# Design review: a minibinder against a Verrucomicrobiota DUF192 domain

The surface that the starting minibinder covered on its target, a DUF192 domain-containing protein from Verrucomicrobiota, had two main parts. One was an aromatic patch beside a loop with backbone available for hydrogen bonding, where the binder's N-terminal tail lay. The other was a hydrophobic stretch of proline, leucine and phenylalanine, covered by the binder's second and third helices. All structures and effects described here were computed by structure prediction, not measured.

Target sequence: MFSRRFLPFLAVFALLSACGGSDAAKNAVPKTVDDRFAIKIGDRTVQMQIAALPPEQQKGLMFRTAMGEDEGMLFVFAGPQQQGFWMRNTILPLDIGYIDPTGELKEIYPMYPHDERPVGSRSRNIQFCLEMNQGWFARSGVKPGAMLDLKAVAEALKARGLKPEAAGLR

Starting binder sequence: GQPFPDFLLKKKFSEEEIRKGFKEIYEQWVREYEKFYGKKLSEEEKEEVFEQVLEALGEYIKEEDLEALRKIVKA

A model of the two together, with the target as the first chain:
Amino acid sequence: MFSRRFLPFLAVFALLSACGGSDAAKNAVPKTVDDRFAIKIGDRTVQMQIAALPPEQQKGLMFRTAMGEDEGMLFVFAGPQQQGFWMRNTILPLDIGYIDPTGELKEIYPMYPHDERPVGSRSRNIQFCLEMNQGWFARSGVKPGAMLDLKAVAEALKARGLKPEAAGLR
Amino acid sequence: GQPFPDFLLKKKFSEEEIRKGFKEIYEQWVREYEKFYGKKLSEEEKEEVFEQVLEALGEYIKEEDLEALRKIVKA
Repeated sequence: MFSRRFLPFLAVFALLSACGGSDAAKNAVPKTVDDRFAIKIGDRTVQMQIAALPPEQQKGLMFRTAMGEDEGMLFVFAGPQQQGFWMRNTILPLDIGYIDPTGELKEIYPMYPHDERPVGSRSRNIQFCLEMNQGWFARSGVKPGAMLDLKAVAEALKARGLKPEAAGLR
Repeated sequence: GQPFPDFLLKKKFSEEEIRKGFKEIYEQWVREYEKFYGKKLSEEEKEEVFEQVLEALGEYIKEEDLEALRKIVKA
């Protein structure tokens, strides 16, 4: 029987990542992709899930039927590049924000349910992508030039047992 | 949404194209796991990454290609 996840595989990765120090071991259940972190972009605080590991990014917001107004998913890449996103198996109407390594929001595009045509960045220097409910950037007043709080992103990665330096953060 | 895999730009793939695209994604996933965890993956962990990639891309992979793909991770 095929499972979406093998618990032994995830437990092995999580345990190895959670072995930081003796005091950290008592709080050693690391956060997961299901947890949300309060992270600012511009003047707005968003409750962000962090998709950093490859299976998390591949799944994205697929099959999600609801998302709170100020909830979103931040995709954290290992290196900057031109990005293309699609809406395969994605029911929620979304906006995507393409963000460079300095945390600057560069581009915003709408993405429509089930549309499998890639929505590509113009920039070749995209380090993060933020997906929000469609219309959120307009309603919130968050425009290109807004800054993602990279310090908060690094802390979220650490809370997940991940190395922020993998994404160029400390 | 989700990142669009480059090798899916075509609707029809030769056997060689499927093997190459899968191998590239598998190697990318291994590298990203290693980078985010700060360690090399064991052979057992790499086998789990192979199964994760197979599950993620399985609808693009025909059953007749599975044995060829399994050989790729052992090479």

Each candidate was compared with the baseline, the best design up to that point. Changed positions always refer to the binder.

## The second helix and the base of the tail

The first candidate changed E to K at position 32 and Y to R at position 37. Predicted affinity was about maintained, and the baseline stayed. K32 still rested on target P54, whereas R37 only grazed target L53, L162 and K163, giving up the tyrosine's packing against target F13, S17, L53 and L162. That packing was apparently dispensable here, unless the lysine compensated.

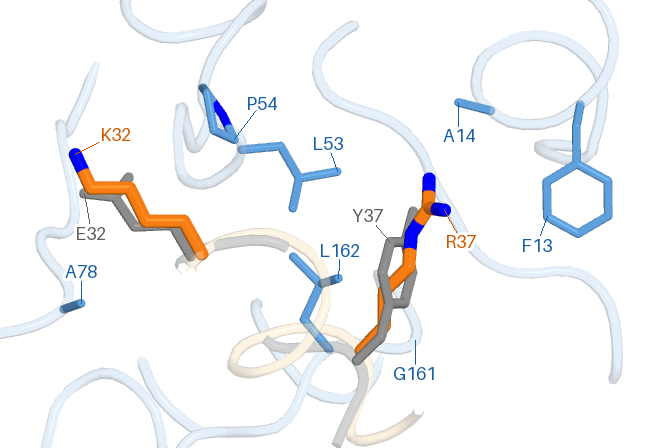
Y to R at position 37 and E to K at position 32, with old side chains in gray, new ones in orange, and target residues including F13, L53, P54 and L162 in blue. Each close-up shows one of several predicted models, with close polar atoms joined by dashes; a bond that most other predictions lack is treated as absent in the text.

The variant with P to L at position 5 brought no real gain or loss in predicted binding and was not kept. The proline had lain against target W86, while the leucine merely brushed target Q58. Other binder residues also covered that tryptophan, which may explain the tolerance.

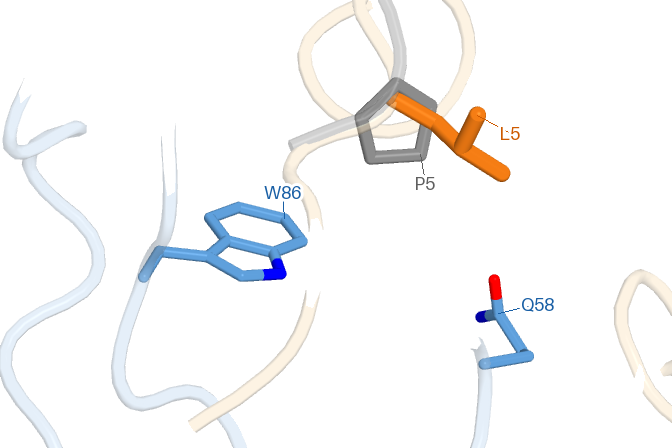
P to L at position 5, with target Q58 and W86.

If Y to W at position 33 and E to R at position 48 were made, binding would probably be severely compromised, so neither was adopted. Y33 had spanned target F9, F13, L53, P54 and P55, but the tryptophan reached only L53 and P55. R48 lost the glutamate's contact with target F9. Together these suggested a looser hold on the target's N-terminal helix, though either change could have been responsible.

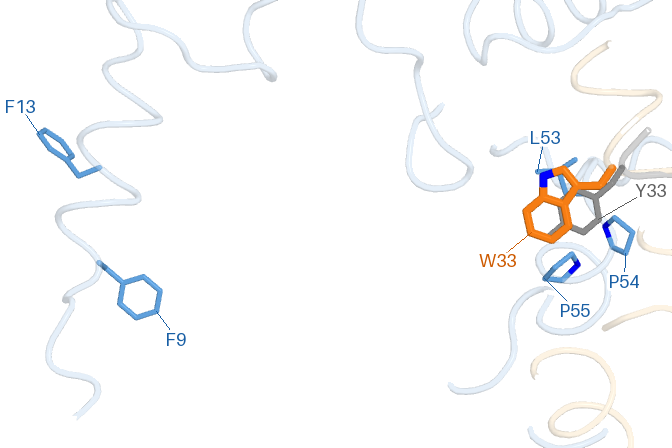
Y to W at position 33, with target F9, F13, L53, P54 and P55.

## The tail and the end of the second helix

Under P to L at position 3 and K to Y at position 74, predicted binding was better, and this candidate became the baseline. P3 had sat among target Q57, F75, F77 and F85. L3 instead lay against target G84, W86 and P118, with a backbone hydrogen bond to G84, a role previously filled by binder F4. The tail had in effect slipped by one residue, bringing binder Q2 onto target F77 and F85 and pairing binder G1 with the backbone of target W86. Position 74 had no stable target contact before or after, so the tail was the likelier source of the gain, although it was not changed alone.

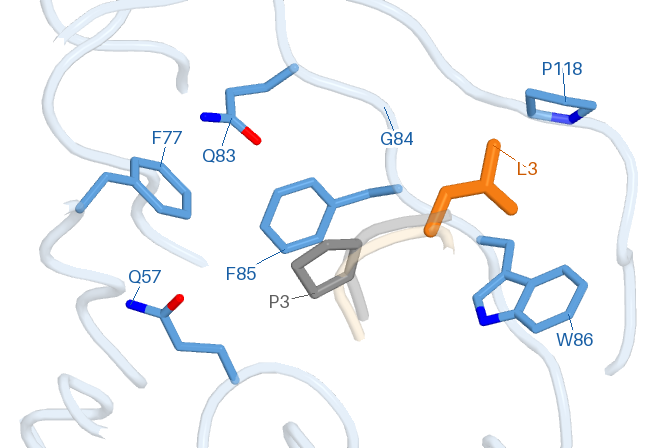
P to L at position 3, with target residues including F77, G84, F85, W86 and P118.

Following Y to W at position 37 and K to I at position 39, predicted affinity fell sharply, and the baseline stood. Y37 had touched target F13, L53 and L162. W37 left F13, added target A52, V76, L157 and A166, and hydrogen-bonded to the A52 backbone. Position 39 went from skimming target L16 to resting on target L53. However, the binder shifted, and its tail lost hydrogen bonds to target W86, Q57 and Q83. The richer local packing may have come at the expense of the overall fit.

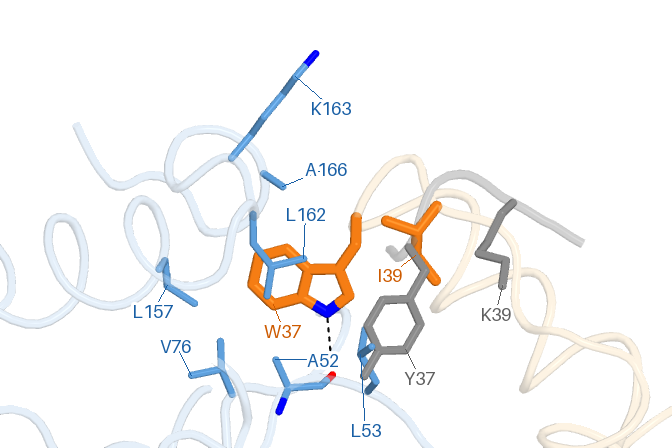
Y to W at position 37 and K to I at position 39, with the old binder overlaid on the new pose near target A52, L53, V76 and L162.

## The tail and the target's proline pair

The variant with L to I at position 3, F to L at position 4 and W to K at position 29 was predicted to bind far worse and was dropped. I3 preserved the leucine's contacts and added target F85, but L4 lost the phenylalanine's contact with target Q58. W29 had covered target P54, P55 and Q58, whereas K29 met only P54, and the binder moved. Prolines stack well against aromatic rings, so losing the indole was a plausible cause.

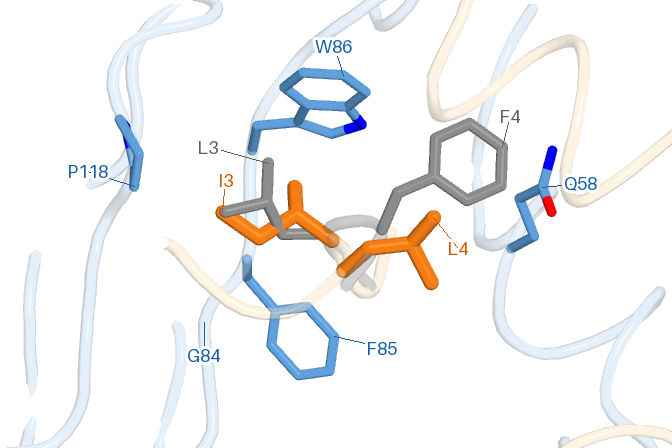
L to I at position 3 and F to L at position 4, with target Q58, G84, F85, W86 and P118.

Had F to Y at position 4 and W to F at position 29 been adopted, binding would probably have been much weaker. Y4 left target Q58 for the site around target G84, W86 and P118, as the pose shifted and the tail's hydrogen bonds rearranged. F29 retained only target P54, hinting that a smaller ring could not span both prolines.

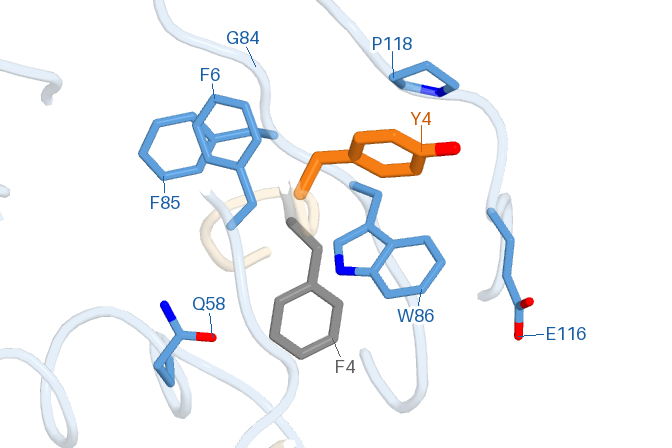
F to Y at position 4, with target residues including Q58, G84, W86 and P118.

Under Q to M at position 2, W to S at position 29 and E to I at position 48, modelled binding was far worse, and the candidate was discarded. Q2 had engaged target Q57, F77, Q83 and F85, W29 the target's proline pair, and E48 target F9. The new binder could not be placed reliably, so its contacts offered no explanation.

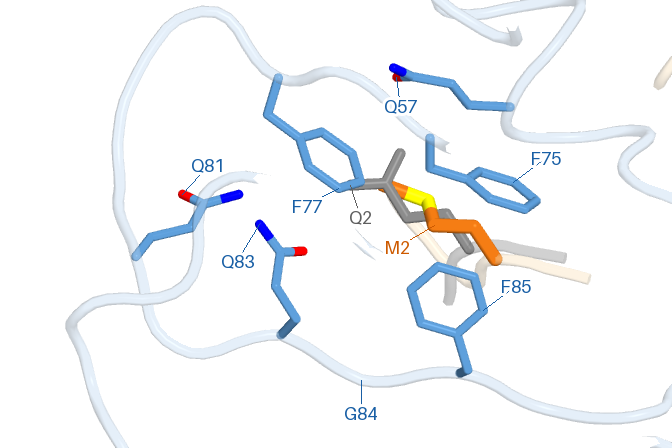
Q to M at position 2, with target residues including Q57, F77, Q83 and F85.

Computed affinity dropped far below the baseline's following L to F at position 3, W to Y at position 29 and Y to E at position 37, and none was retained. F3 occupied much the same site as the leucine, keeping the backbone bond to target G84. Y29 held only target P54, and E37 only target L53. Reduced cover of the prolines and a carboxylate beside hydrophobic residues could both have contributed.

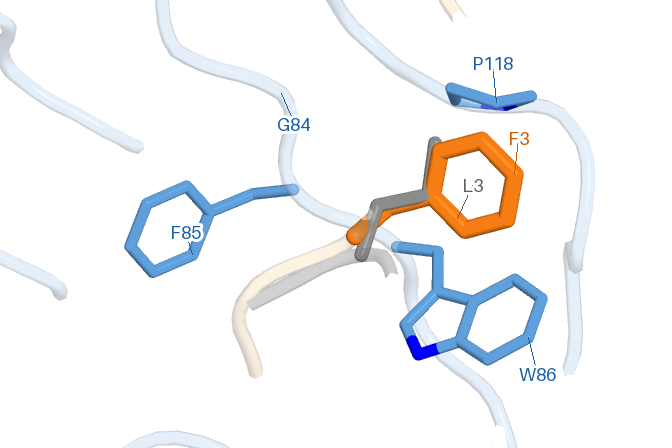
L to F at position 3, with target G84, F85, W86 and P118.

## The aromatic patch and the helical face

The variant with Q to P at position 2, Y to F at position 26 and Y to F at position 60 was a keeper: it was predicted to bind better and became the baseline. P2 gave up the glutamine's hydrogen bonds to target Q57 and Q83 but nestled among target Q57, F75, F77 and F85, where binder P3 had originally sat. F60 packed against target M62, R88 and N89, whereas the tyrosine had hardly reached R88. Position 26 stayed off the interface, and the salt bridge to target R88 passed from binder E59 to D6. Better nonpolar packing at position 2, position 60 or both probably helped.

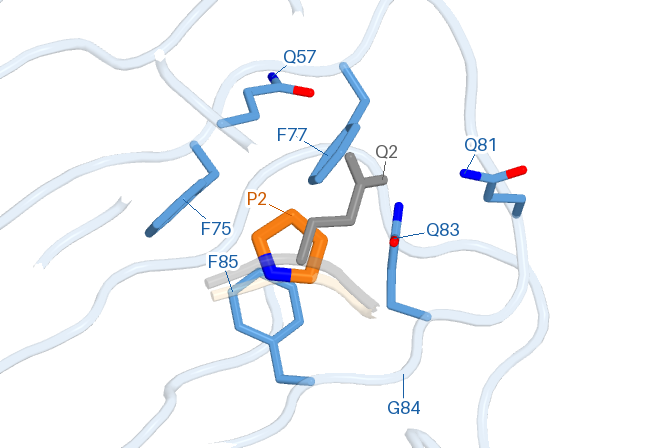
Q to P at position 2, with target residues including Q57, F75, F77 and F85.

If W to I at position 29 and Y to F at position 37 were made, binding would probably suffer greatly, so the baseline was unchanged. F37 matched the tyrosine's contacts with target L16, L53 and L162. I29 kept target P54 but lost P55 and Q58, which made position 29 the stronger suspect.

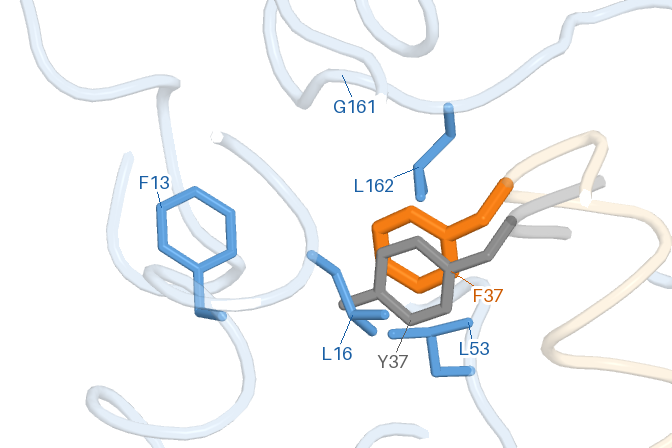
Y to F at position 37, with target residues including L16, L53 and L162.

Under W to F at position 29, Y to V at position 33 and K to W at position 35, predicted binding was much worse, and the changes were set aside. F29 touched target P54 and Q58 but missed P55, while V33 kept target F13 and P54 but lost L53 and P55. W35 packed and hydrogen-bonded at target A166, which the lysine had only skimmed. That addition apparently could not offset two smaller side chains withdrawing from target P55.

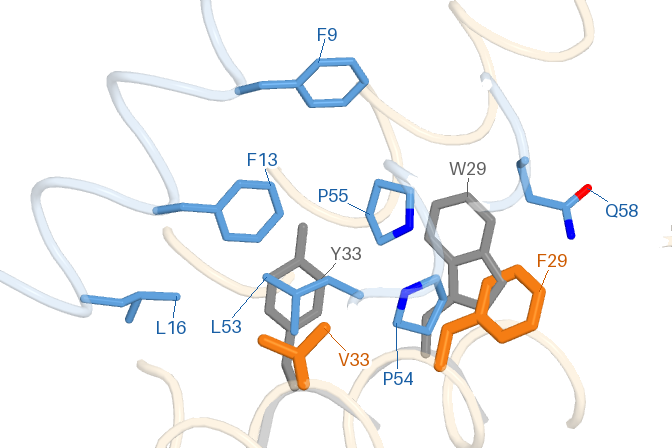
Y to V at position 33 and W to F at position 29, with target residues including F13, L53, P54, P55 and Q58.

## The third helix, the tip of the tail and the scaffold

Predicted affinity increased following E to W at position 59, and this candidate became the baseline. The glutamate had formed a salt bridge with target K59. The tryptophan lay against target Q58, K59 and F63 and made a backbone hydrogen bond to target N89. Elsewhere, binder L9 reached target W86 and binder E55 reached target F6, while binder D6 lost its salt bridge and binder W29 its contact with target Q58. As a lone change, it earned the credit, probably because burying a broad ring was worth more than the ion pairs.

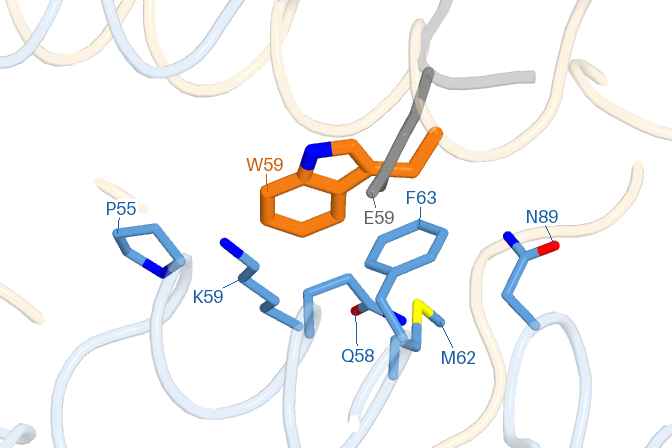
E to W at position 59, with target residues including Q58, K59, F63 and N89.

The variant with G to P at position 1, P to N at position 2 and E to H at position 51 was expected to bind worse and was dropped. P1 kept the glycine's backbone bond to target W86 but not the one to target E131. N2 hydrogen-bonded to target Q57 and G84 and touched target F77 and F85, but lacked the proline's contact with target F75. Position 51 exchanged a faint contact with target F6 for one with target R5. The result was consistent with the aromatic patch preferring proline to a polar amide, though the lost bond at position 1 may also have mattered.

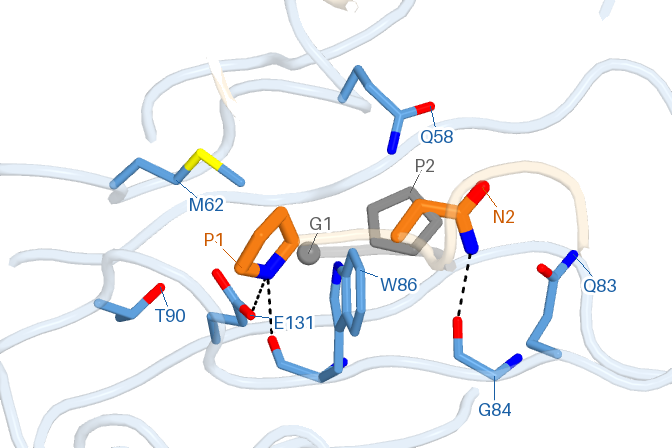
P to N at position 2 and G to P at position 1, with target residues including M62, G84, W86 and E131.

Had S to T at position 14 and L to I at position 66 been kept, binding would probably have been badly compromised. Neither position had a stable target contact before or after, yet binder W59 lost its packing against target Q58 and K59. Direct contacts did not explain this, but the two β-branched residues may have disturbed the binder's fold.

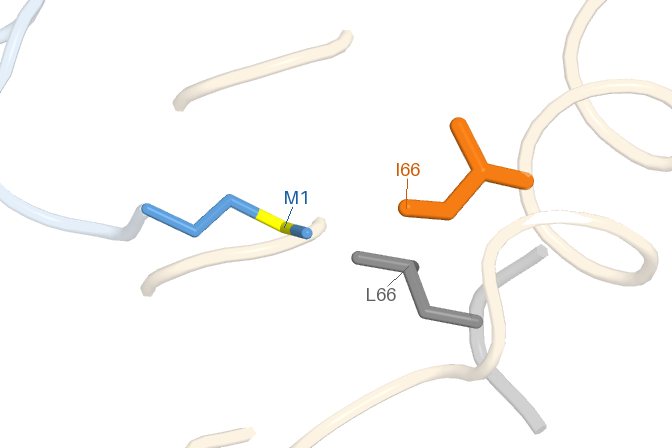
L to I at position 66, with the old binder overlaid on the new pose and target M1 drawn.

## The whole interface

The best design was the baseline established by E to W at position 59. It also carried Q to P at position 2, P to L at position 3, Y to F at positions 26 and 60, and K to Y at position 74. It was predicted to bind far better than the starting design, with a confidently modelled interface.

Final binder sequence: GPLFPDFLLKKKFSEEEIRKGFKEIFEQWVREYEKFYGKKLSEEEKEEVFEQVLEALGWFIKEEDLEALRKIVYA

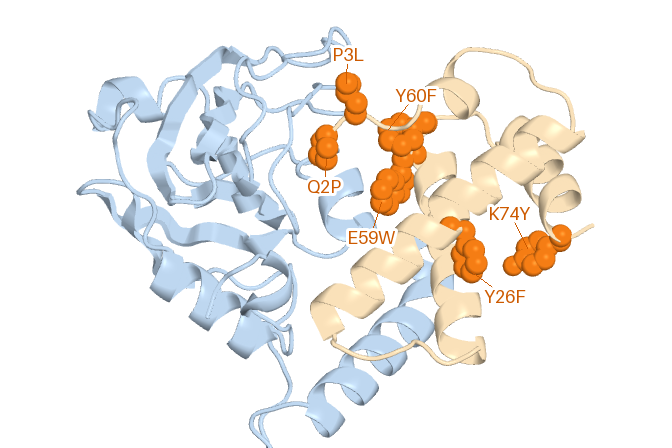
The final complex, with the target in pale blue, the binder in pale orange and side chains that differ from the start as orange spheres.

In the binder's tail, the predictions favored backbone pairing with target G84 and W86, using glycine at position 1, proline at position 2 in the aromatic patch, and leucine at position 3 against target W86 and P118. On the third helix they favored large nonpolar rings: W59 against target Q58, K59 and F63 and, less certainly, F60 against target M62, W86 and R88.

On the second helix they favored W29 and Y33 over target P54 and P55. Every candidate that replaced either fared far worse, though always alongside other changes. Binder F36 sat among hydrophobic residues but was never varied, while positions 32 and 37 together tolerated basic side chains.

The predictions argued against shrinking position 29, resizing position 33, adding bulk at positions 37 and 39 together, and assuming that conservative changes away from the interface were harmless.